# Fitting an antibody Fv to a mixed polar and nonpolar surface of eIF-1/SUI1

A surface that mixes hydrocarbon side chains with charged and polar groups poses a problem of balance. Covering the nonpolar parts is favorable, but each polar group buried along the way loses water and needs a new partner. The site here was such a surface, on a putative translation initiation factor 1 (eIF-1/SUI1) from Pseudomonadota.

Target sequence: MCKQAAAPSGDGVARVRRETKGRKGKGVTTIAGLALEPLALAQLGKALKAQCGSGGTVKDGVIEIQGDHVEKVMTHLKQQGFSVKKSGG

Starting Fv: VH: QVQLVESGGGVVRPGRSLRLSCAASGFTFSDFNMNWVRQAPGKGLEWVAYINHDGDLKYYRDSVKGRFTISRDDSKNTLYLQMNSLRTEDTAVYYCARLNGIGITSSSGSNENYVWGLGTTVTVSS VL: DIVMTQSPLSLSVTPGEPASISCRSSQSLVNLFGLNPVDWYLQKPGHSPQLLIYLASNRASGVPDRFSGSGSGTEYTLKISRVEAEDVGVYYCMQRIQKPYTFGQGTKLEIK

This is the structural model for those sequences.
Amino acid sequence: MCKQAAAPSGDGVARVRRETKGRKGKGVTTIAGLALEPLALAQLGKALKAQCGSGGTVKDGVIEIQGDHVEKVMTHLKQQGFSVKKSGG
Amino acid sequence: QVQLVESGGGVVRPGRSLRLSCAASGFTFSDFNMNWVRQAPGKGLEWVAYINHDGDLKYYRDSVKGRFTISRDDSKNTLYLQMNSLRTEDTAVYYCARLNGIGITSSSGSNENYVWGLGTTVTVSS
Amino acid sequence: DIVMTQSPLSLSVTPGEPASISCRSSQSLVNLFGLNPVDWYLQKPGHSPQLLIYLASNRASGVPDRFSGSGSGTEYTLKISRVEAEDVGVYYCMQRIQKPYTFGQGTKLEIK
Repeated sequence: MCKQAAAPSGDGVARVRRETKGRKGKGVTTIAGLALEPLALAQLGKALKAQCGSGGTVKDGVIEIQGDHVEKVMTHLKQQGFSVKKSGG
Repeated sequence: QVQLVESGGGVVRPGRSLRLSCAASGFTFSDFNMNWVRQAPGKGLEWVAYINHDGDLKYYRDSVKGRFTISRDDSKNTLYLQMNSLRTEDTAVYYCARLNGIGITSSSGSNENYVWGLGTTVTVSS
Repeated sequence: DIVMTQSPLSLSVTPGEPASISCRSSQSLVNLFGLNPVDWYLQKPGHSPQLLIYLASNRASGVPDRFSGSGSGTEYTLKISRVEAEDVGVYYCMQRIQKPYTFGQGTKLEIK
């Protein structure tokens, strides 16, 4: 059927940061560096959006969650067994 | 290449203590959650303890809680298991292991994500 | 604690024939992300365990394609399409959905 998708790049350490887009207010929380297949990444993004009560997107190996949720995201990911670092700090 | 090498095993009487060490090389040790797994003679595998990458979450199987302490020294790339009040049922080969795979279906493959040492033998007998 | 029950506990297989090992859990092993953190290991005689399958169905690097994993919920299966002499050893399933992590009892595979 389909050729197995190329392995995603990244070292598998989740890098969480707050990103302000020139908009006033809360910006977004981004999660990068995960080496998950696209379906698993989408499922993680969905779960994180639900945990934070916020909208967001998953694109190009990066999960974006609206608002400032860095600490909540880091705590949740650590509890799920991910290696997690705060980025940009 | 990725390696884990355990040491510190030996023969001791019940009630005594041992400290196991696991020297890591070939990867950025501070990025990874680590585990101890043991195997009693002729028996199956049994998970013992876990420590996350920055050291703030530790978990133990119930039979070792209060007696064993997992720790890490990232400056020395070394994982430790302090085993106090040893019992005969603690007799086993002890393995140091990376079992982390949730965030890793990476292009670098499983050999970099799941690694076991060769084991060190602990014998507790009177 | 999640109990992992393997079946069978022992297999004797003619080279070239298929083998199948099942692992049943006492509760669902599907996590909040829809992943199945169930791994399969082979421990060859005299060696430490080696990973065969991770997250239920993903073959580890360097593992021959005659090995495959499947399953969800409480039922997981490791299949070997054509057993070879090098496949002898003890096979373990392991769950990593929650601490304490737990293994099945092991399945010893021998060649007839």

All structures and binding outcomes described here were computed, not measured. Each mutant was compared with the template, the highest-ranked design up to that point. Binder residues carry a VH or VL label, and unlabelled residues belong to the target. Numbering runs sequentially along each chain and follows no antibody scheme.

## 1. VH D56W/S107P

VH Asp56 in CDR-H2 became tryptophan, and VH Ser107 in CDR-H3 became proline. The starting Fv could not be placed reliably on the target, so neither had known contacts. The mutant ranked lower and was set aside. Its placement was also uncertain, leaving no structural explanation.

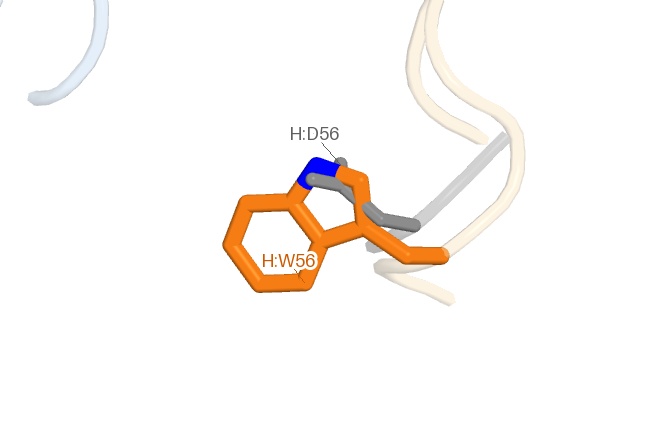
VH D56W, with the old binder laid onto the new pose, shows the old side chain in gray and the new in orange; target residues, blue in other close-ups, are too distant to appear. The close-ups each come from a single predicted structure, whose polar contacts are dashed; a bond that most other predictions lack is treated as absent in the text.

## 2. VH N100D/VL F33H

These swaps put a negative charge at VH Asn100 in CDR-H3 and a polar imidazole at VL Phe33 in CDR-L1, neither of which had a defined partner. The pair was expected to reduce affinity. No dependable pose emerged to show why, and the template stayed.

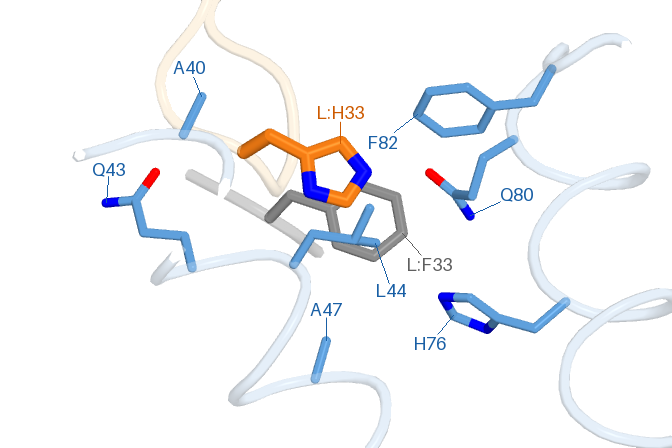
VL F33H is shown with target Ala40, Leu44, His76 and Phe82.

## 3. VH S107M/VL F33H

Histidine again replaced VL Phe33, now alongside a flexible, nonpolar methionine at VH Ser107. The original contacts were unknown. This mutant ranked below the template and had no trustworthy pose. The histidine was common to this loss and the previous one, but was never tested alone.

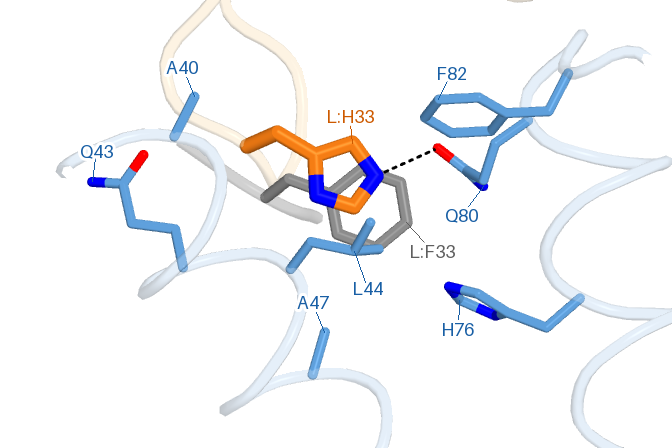
VL F33H appears among target Gln43, Leu44, Gln80 and Phe82.

## 4. VH D54Y

VH Asp54 in CDR-H2, with no assignable contact, traded its carboxylate for a tyrosine ring. Predicted affinity fell. Aspartate was therefore preferred, though the unresolved binding mode could not show whether charge or size mattered.

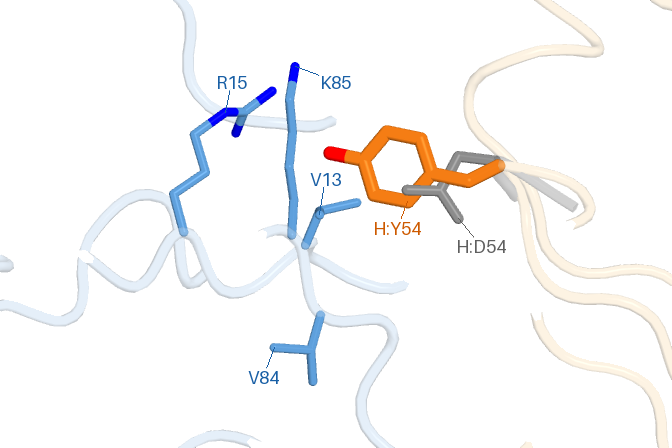
VH D54Y is drawn with target Val13, Arg15, Val84 and Lys85, the old binder laid onto the new pose.

## 5. VH D31G/VL F33L

Glycine removed the side chain of VH Asp31 in CDR-H1, while leucine made VL Phe33 aliphatic. Neither had established partners. The combination ranked lower and was dropped. Its orientation on the target was too doubtful to interpret.

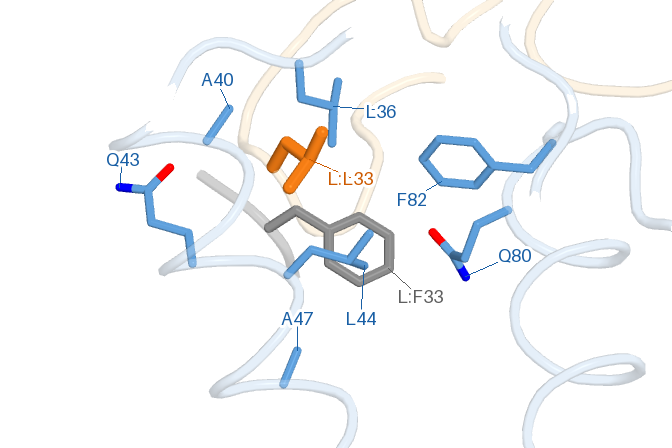
VL F33L is shown with target Leu36, Ala40, Leu44 and Phe82.

## 6. VH G103A/VL L32R

VH Gly103 in CDR-H3 gained a methyl group, and VL Leu32 in CDR-L1 became a positively charged arginine. What they had touched was unknown. Together the swaps were expected to reduce affinity, again without a reliable complex to explain it. The starting Fv remained the template.

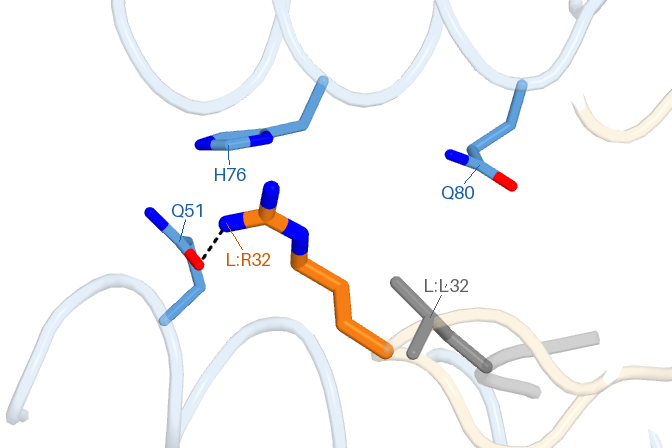
VL L32R appears with target Gln51, His76 and Gln80.

## 7. VH H53N/I102L

VH His53 in CDR-H2 became the smaller asparagine, and VH Ile102 in CDR-H3 became its isomer leucine. Neither had defined contacts. The mutant ranked higher and became the template.

The Fv now had a credible pose. VH Asn53 lay against Ser83 and hydrogen-bonded to the backbone of Val84, a strand residue, while VH Leu102 rested on Phe82. A compact amide plausibly suited the exposed backbone, and leucine's branching may have fitted the aromatic ring better. Their contributions could not be separated.

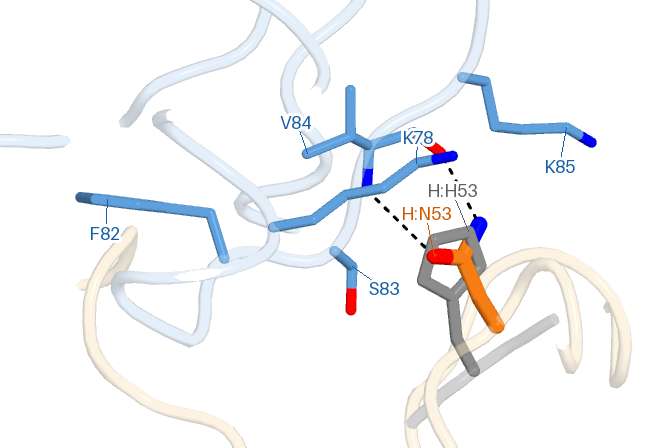
VH H53N is shown with target Lys78, Phe82, Ser83, Val84 and Lys85.

## 8. VH D54G/S108L

Glycine replaced VH Asp54, which formed a salt bridge with Lys78. Leucine replaced VH Ser108 in CDR-H3, which touched Ala35 and hydrogen-bonded to its backbone. The mutant ranked lower and was not kept. Its pose became unreliable, perhaps because neither new side chain could supply the polar interaction of the old one.

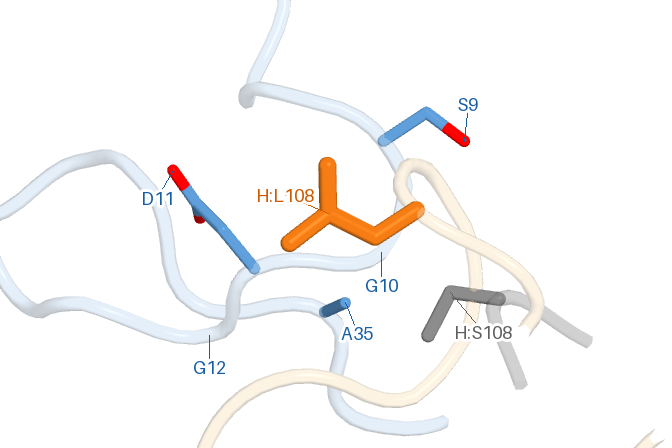
VH S108L is drawn with target Asp11, Gly12 and Ala35, the mutant laid onto the template's pose.

## 9. VH S110V/VL G34L

VH Ser110 in CDR-H3, which had no persistent target contact, became valine. VL Gly34 in CDR-L1, which grazed Gln43, became leucine. The ranking was essentially unchanged, and the template was retained.

VH Val110 still found no steady partner, while VL Leu34 settled against Leu39 and Gln43. Elsewhere, VH Ile104 met Ala35, and VH Thr105 hydrogen-bonded to the Glu37 backbone. The added contacts brought no predicted benefit, possibly because losing glycine's flexibility offset them.

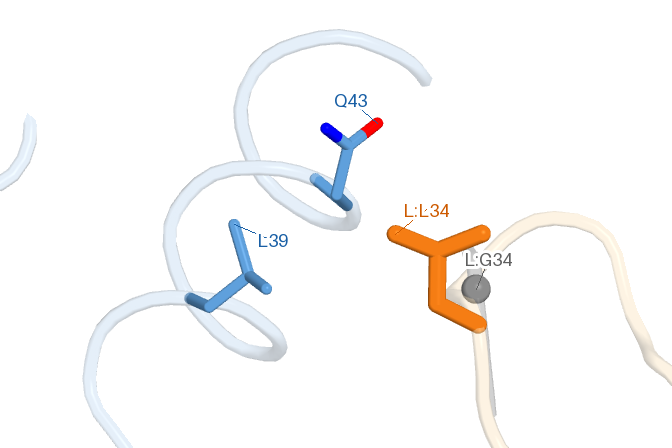
VL G34L appears with target Leu39 and Gln43.

## 10. VH N33Y

VH Asn33 in CDR-H1, hydrogen-bonded to the backbone of Gly81, was swapped for tyrosine. This was expected to reduce affinity sharply, and the template stood. The mutant could no longer be placed with confidence. A short amide can bond to a loop backbone at close range, where a large ring probably had no room.

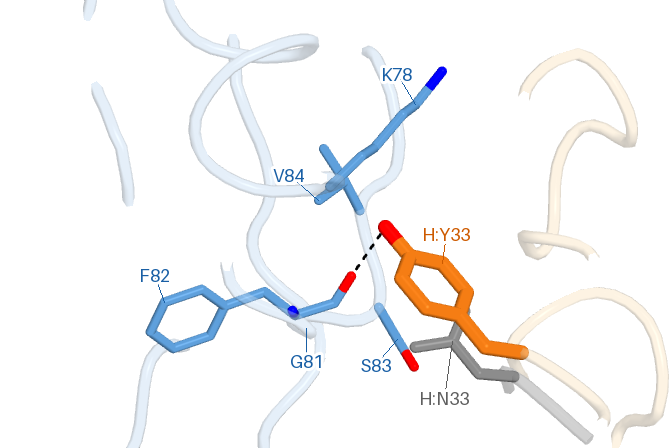
VH N33Y is shown with target Lys78, Gly81, Phe82 and Ser83.

## 11. VH D31N

VH Asp31 became its neutral counterpart, asparagine. The aspartate had formed salt bridges with Arg15 and Lys85, leaned on Val13 and Lys85, and bonded to Ser83 through its own backbone. The mutant ranked higher and took over as template.

VH Asn31 kept the Val13 contact and the backbone bond, and it hydrogen-bonded to Lys85. The salt bridges disappeared, as did a bond from VH Thr105 to the Ala35 backbone, so contacts alone did not explain the gain. An amide may have cost less to desolvate, or been better tolerated near the acidic Asp11.

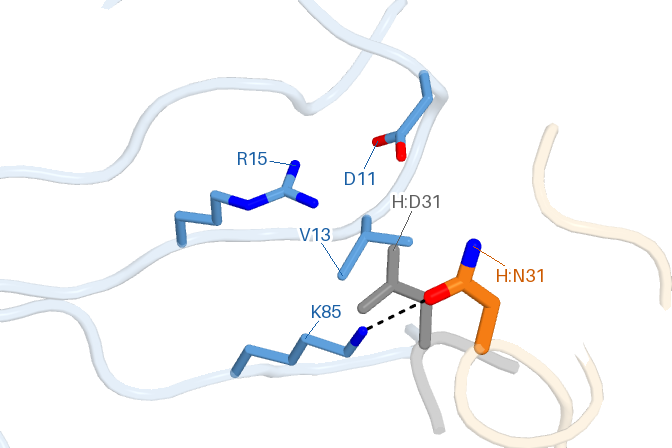
VH D31N is drawn among target Asp11, Val13, Arg15 and Lys85.

## 12. VH N53H/D56E

VH Asn53, which contacted Ser83 and the Val84 backbone, returned to histidine. VH Asp56, paired with Lys78, lengthened to glutamate. Affinity was expected to drop, and neither swap was carried forward.

VH His53 kept the backbone bond and touched Lys78, Ser83 and Val84, while VH Glu56 preserved the salt bridge. Farther away, VH Thr105 left Leu36, and VL Phe33 exchanged its Ala40 contact for Gln80. The larger side chains may have disturbed the fit of other loops, though neither could be blamed alone.

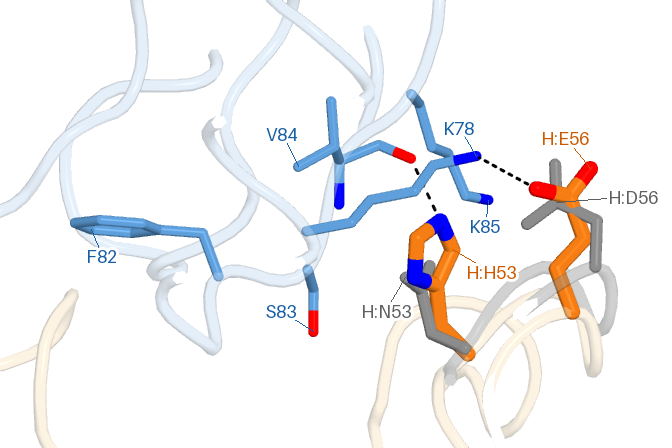
VH N53H/D56E is shown with target Lys78, Ser83 and Val84.

## 13. VH T105V

In CDR-H3, VH Thr105 rested against Leu36. Valine kept its branched shape but exchanged the hydroxyl for a methyl. The mutant ranked below the template and was discarded.

The pose shifted, leaving VH Val105 just brushing Ala35, while VH Leu102 lost Gly12 and regained contact with Phe82. The hydroxyl may have helped position the loop or kept it favorably hydrated, even without a direct bond to the target.

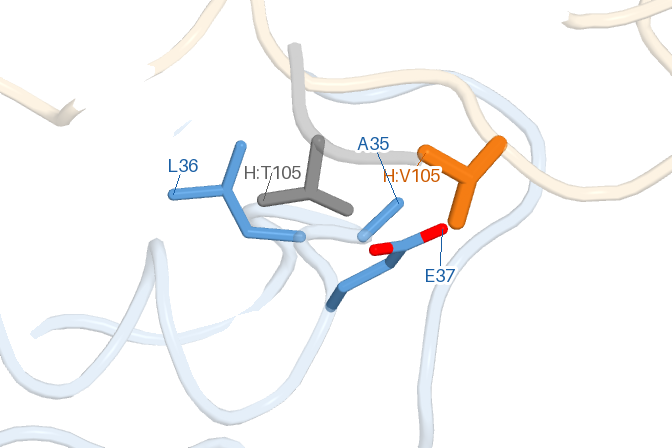
VH T105V appears with target Ala35, Leu36 and Glu37, the old binder laid onto the new pose.

## 14. VH F32A/VL F33Y

VH Phe32 in CDR-H1, in marginal contact with Ser83, was cut back to alanine. VL Phe33, seated on Ala40, Leu44 and Phe82, became tyrosine. The pair was expected to enhance affinity, and both swaps entered the template.

VH Ala32 still only skimmed Ser83, and VH Leu102 lost its Gly12 contact. VL Tyr33 kept the old ring's partners, added Gln43 and Gln80, and hydrogen-bonded to His76. Tyrosine seemed well matched to a nonpolar patch with a polar rim, although removing the VH ring may also have contributed.

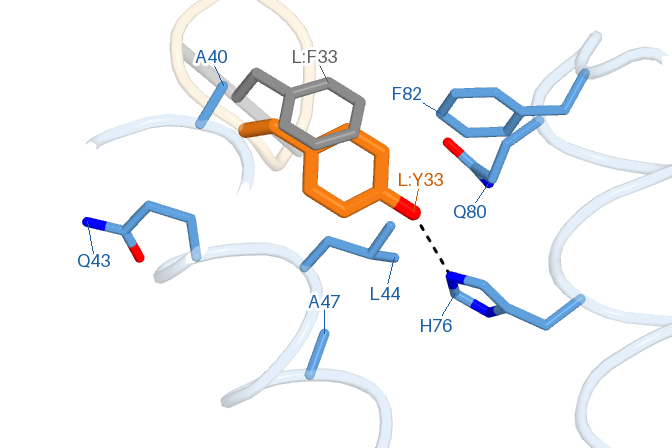
VL F33Y is shown among target Ala40, Gln43, Leu44, His76, Gln80 and Phe82.

## 15. VH N53G/D54Y

Glycine replaced VH Asn53, the partner of Ser83 and the Val84 backbone, and tyrosine replaced VH Asp54, the partner of Lys78. The mutant ranked far lower and was rejected. No convincing pose remained. Removing a backbone hydrogen bond and the adjacent salt bridge together probably unseated CDR-H2.

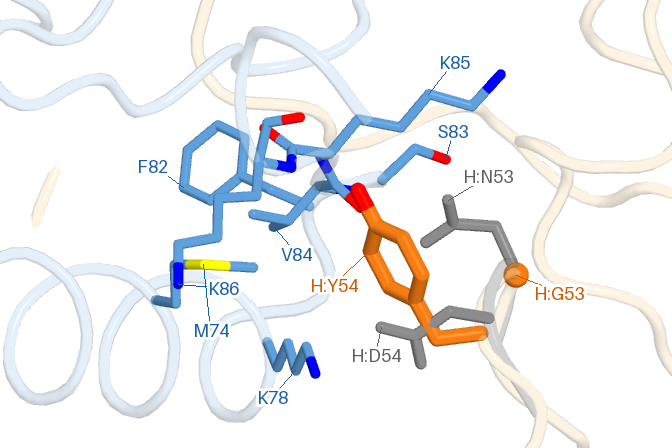
VH N53G/D54Y is drawn with target Lys78, Ser83, Val84 and Lys85, the mutant laid onto the template's pose.

## 16. VH N53S

VH Asn53, lying on Ser83 and bonded to the Val84 backbone, was shortened to serine. A large reduction in affinity was expected, so asparagine stayed. VH Ser53 made only glancing contact with Ser83 and Val84, and VH Ser30 lost its hydrogen bond to Lys85. Serine was polar but apparently too short to reach the strand backbone.

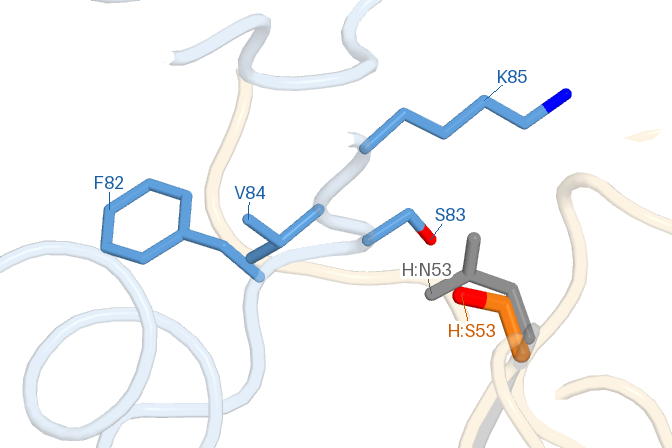
VH N53S appears with target Phe82, Ser83, Val84 and Lys85.

## 17. VH D56Y

Tyrosine took the place of VH Asp56, which formed a salt bridge with Lys78. The mutant ranked about level with the template, which was kept. VH Tyr56 hardly reached Lys78. That bridge thus seemed dispensable, perhaps because VH Asp54 was still available to pair with the lysine.

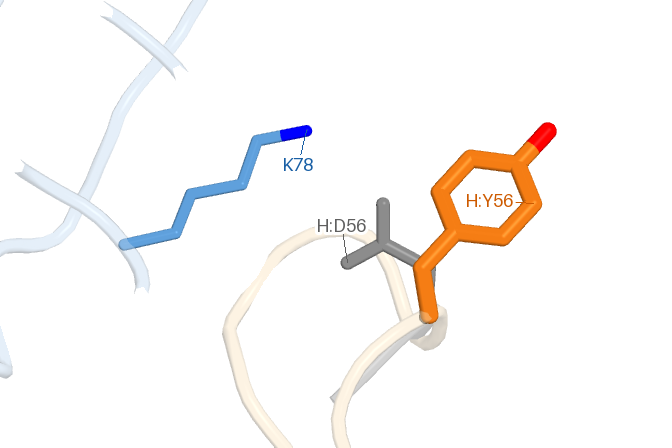
VH D56Y is shown with target Lys78.

## 18. VH S30W/VL Y33W

Tryptophan replaced both VH Ser30 in CDR-H1, hydrogen-bonded to Lys85, and VL Tyr33, which covered the patch around Leu44 and bonded to His76. This mutant ranked far below the template and was not adopted.

VH Trp30 lay against Lys85 and bonded to it through the binder backbone, but VH Asn31 lost its own bond to that lysine. VL Trp33 retained Gln43, Leu44, Gln80 and Phe82 while losing Ala40 and the His76 bond. Either bulky indole, or both, may have spoiled the local hydrogen-bond geometry.

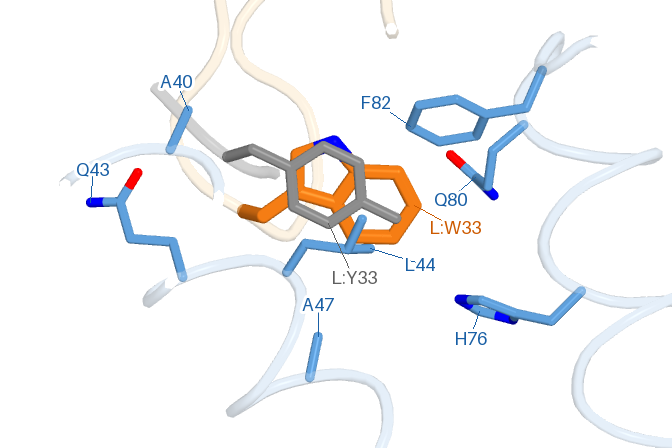
VL Y33W is drawn among target Ala40, Gln43, Leu44, His76, Gln80 and Phe82.

## The resulting design and what the target favors

The best design was mutant 14, carrying VH D31N/F32A/H53N/I102L and VL F33Y. It ranked far higher than the starting Fv, and its interface was predicted with confidence.

Final Fv: VH: QVQLVESGGGVVRPGRSLRLSCAASGFTFSNANMNWVRQAPGKGLEWVAYINNDGDLKYYRDSVKGRFTISRDDSKNTLYLQMNSLRTEDTAVYYCARLNGLGITSSSGSNENYVWGLGTTVTVSS VL: DIVMTQSPLSLSVTPGEPASISCRSSQSLVNLYGLNPVDWYLQKPGHSPQLLIYLASNRASGVPDRFSGSGSGTEYTLKISRVEAEDVGVYYCMQRIQKPYTFGQGTKLEIK

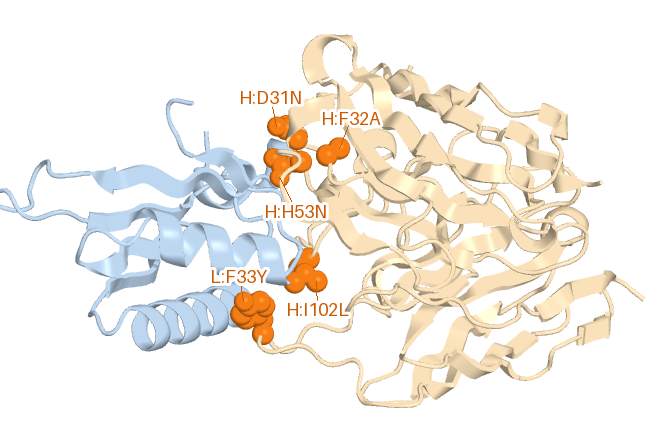
The whole final complex shows the target in pale blue and the binder in pale orange, with side chains that differ from the start as orange spheres.

The predictions favored compact polar side chains along the target segment from Gly81 to Lys85. VH Asn33 and VH Asn53 bonded to the backbones of Gly81 and Val84, and the single swap tried at each was very costly. Beside Lys85, neutral VH Asn31 was preferred to aspartate and shared that lysine with VH Ser30. At Lys78, which VH Leu57 also contacted, aspartate appeared valuable at VH position 54, whereas VH position 56 tolerated tyrosine.

On the nonpolar part of the site, the favored design placed VL Tyr33 over Ala40, Leu44 and Phe82, with a hydrogen bond to His76. VL Leu35 added contact with Ala40, and VH Leu102 with Gln80 and Phe82. Near Ala35, VH Thr105 was preferred to valine.

The predictions argued against a bulky ring at VH position 33, a shortened side chain at VH position 53, removal of the VH Asp54 carboxylate, and the paired tryptophans at VH position 30 and VL position 33. Extra contacts or salt bridges did not by themselves raise predicted affinity. The models favored side chains with the reach and polarity to meet the target's hydrogen-bonding groups while leaving neighboring contacts intact.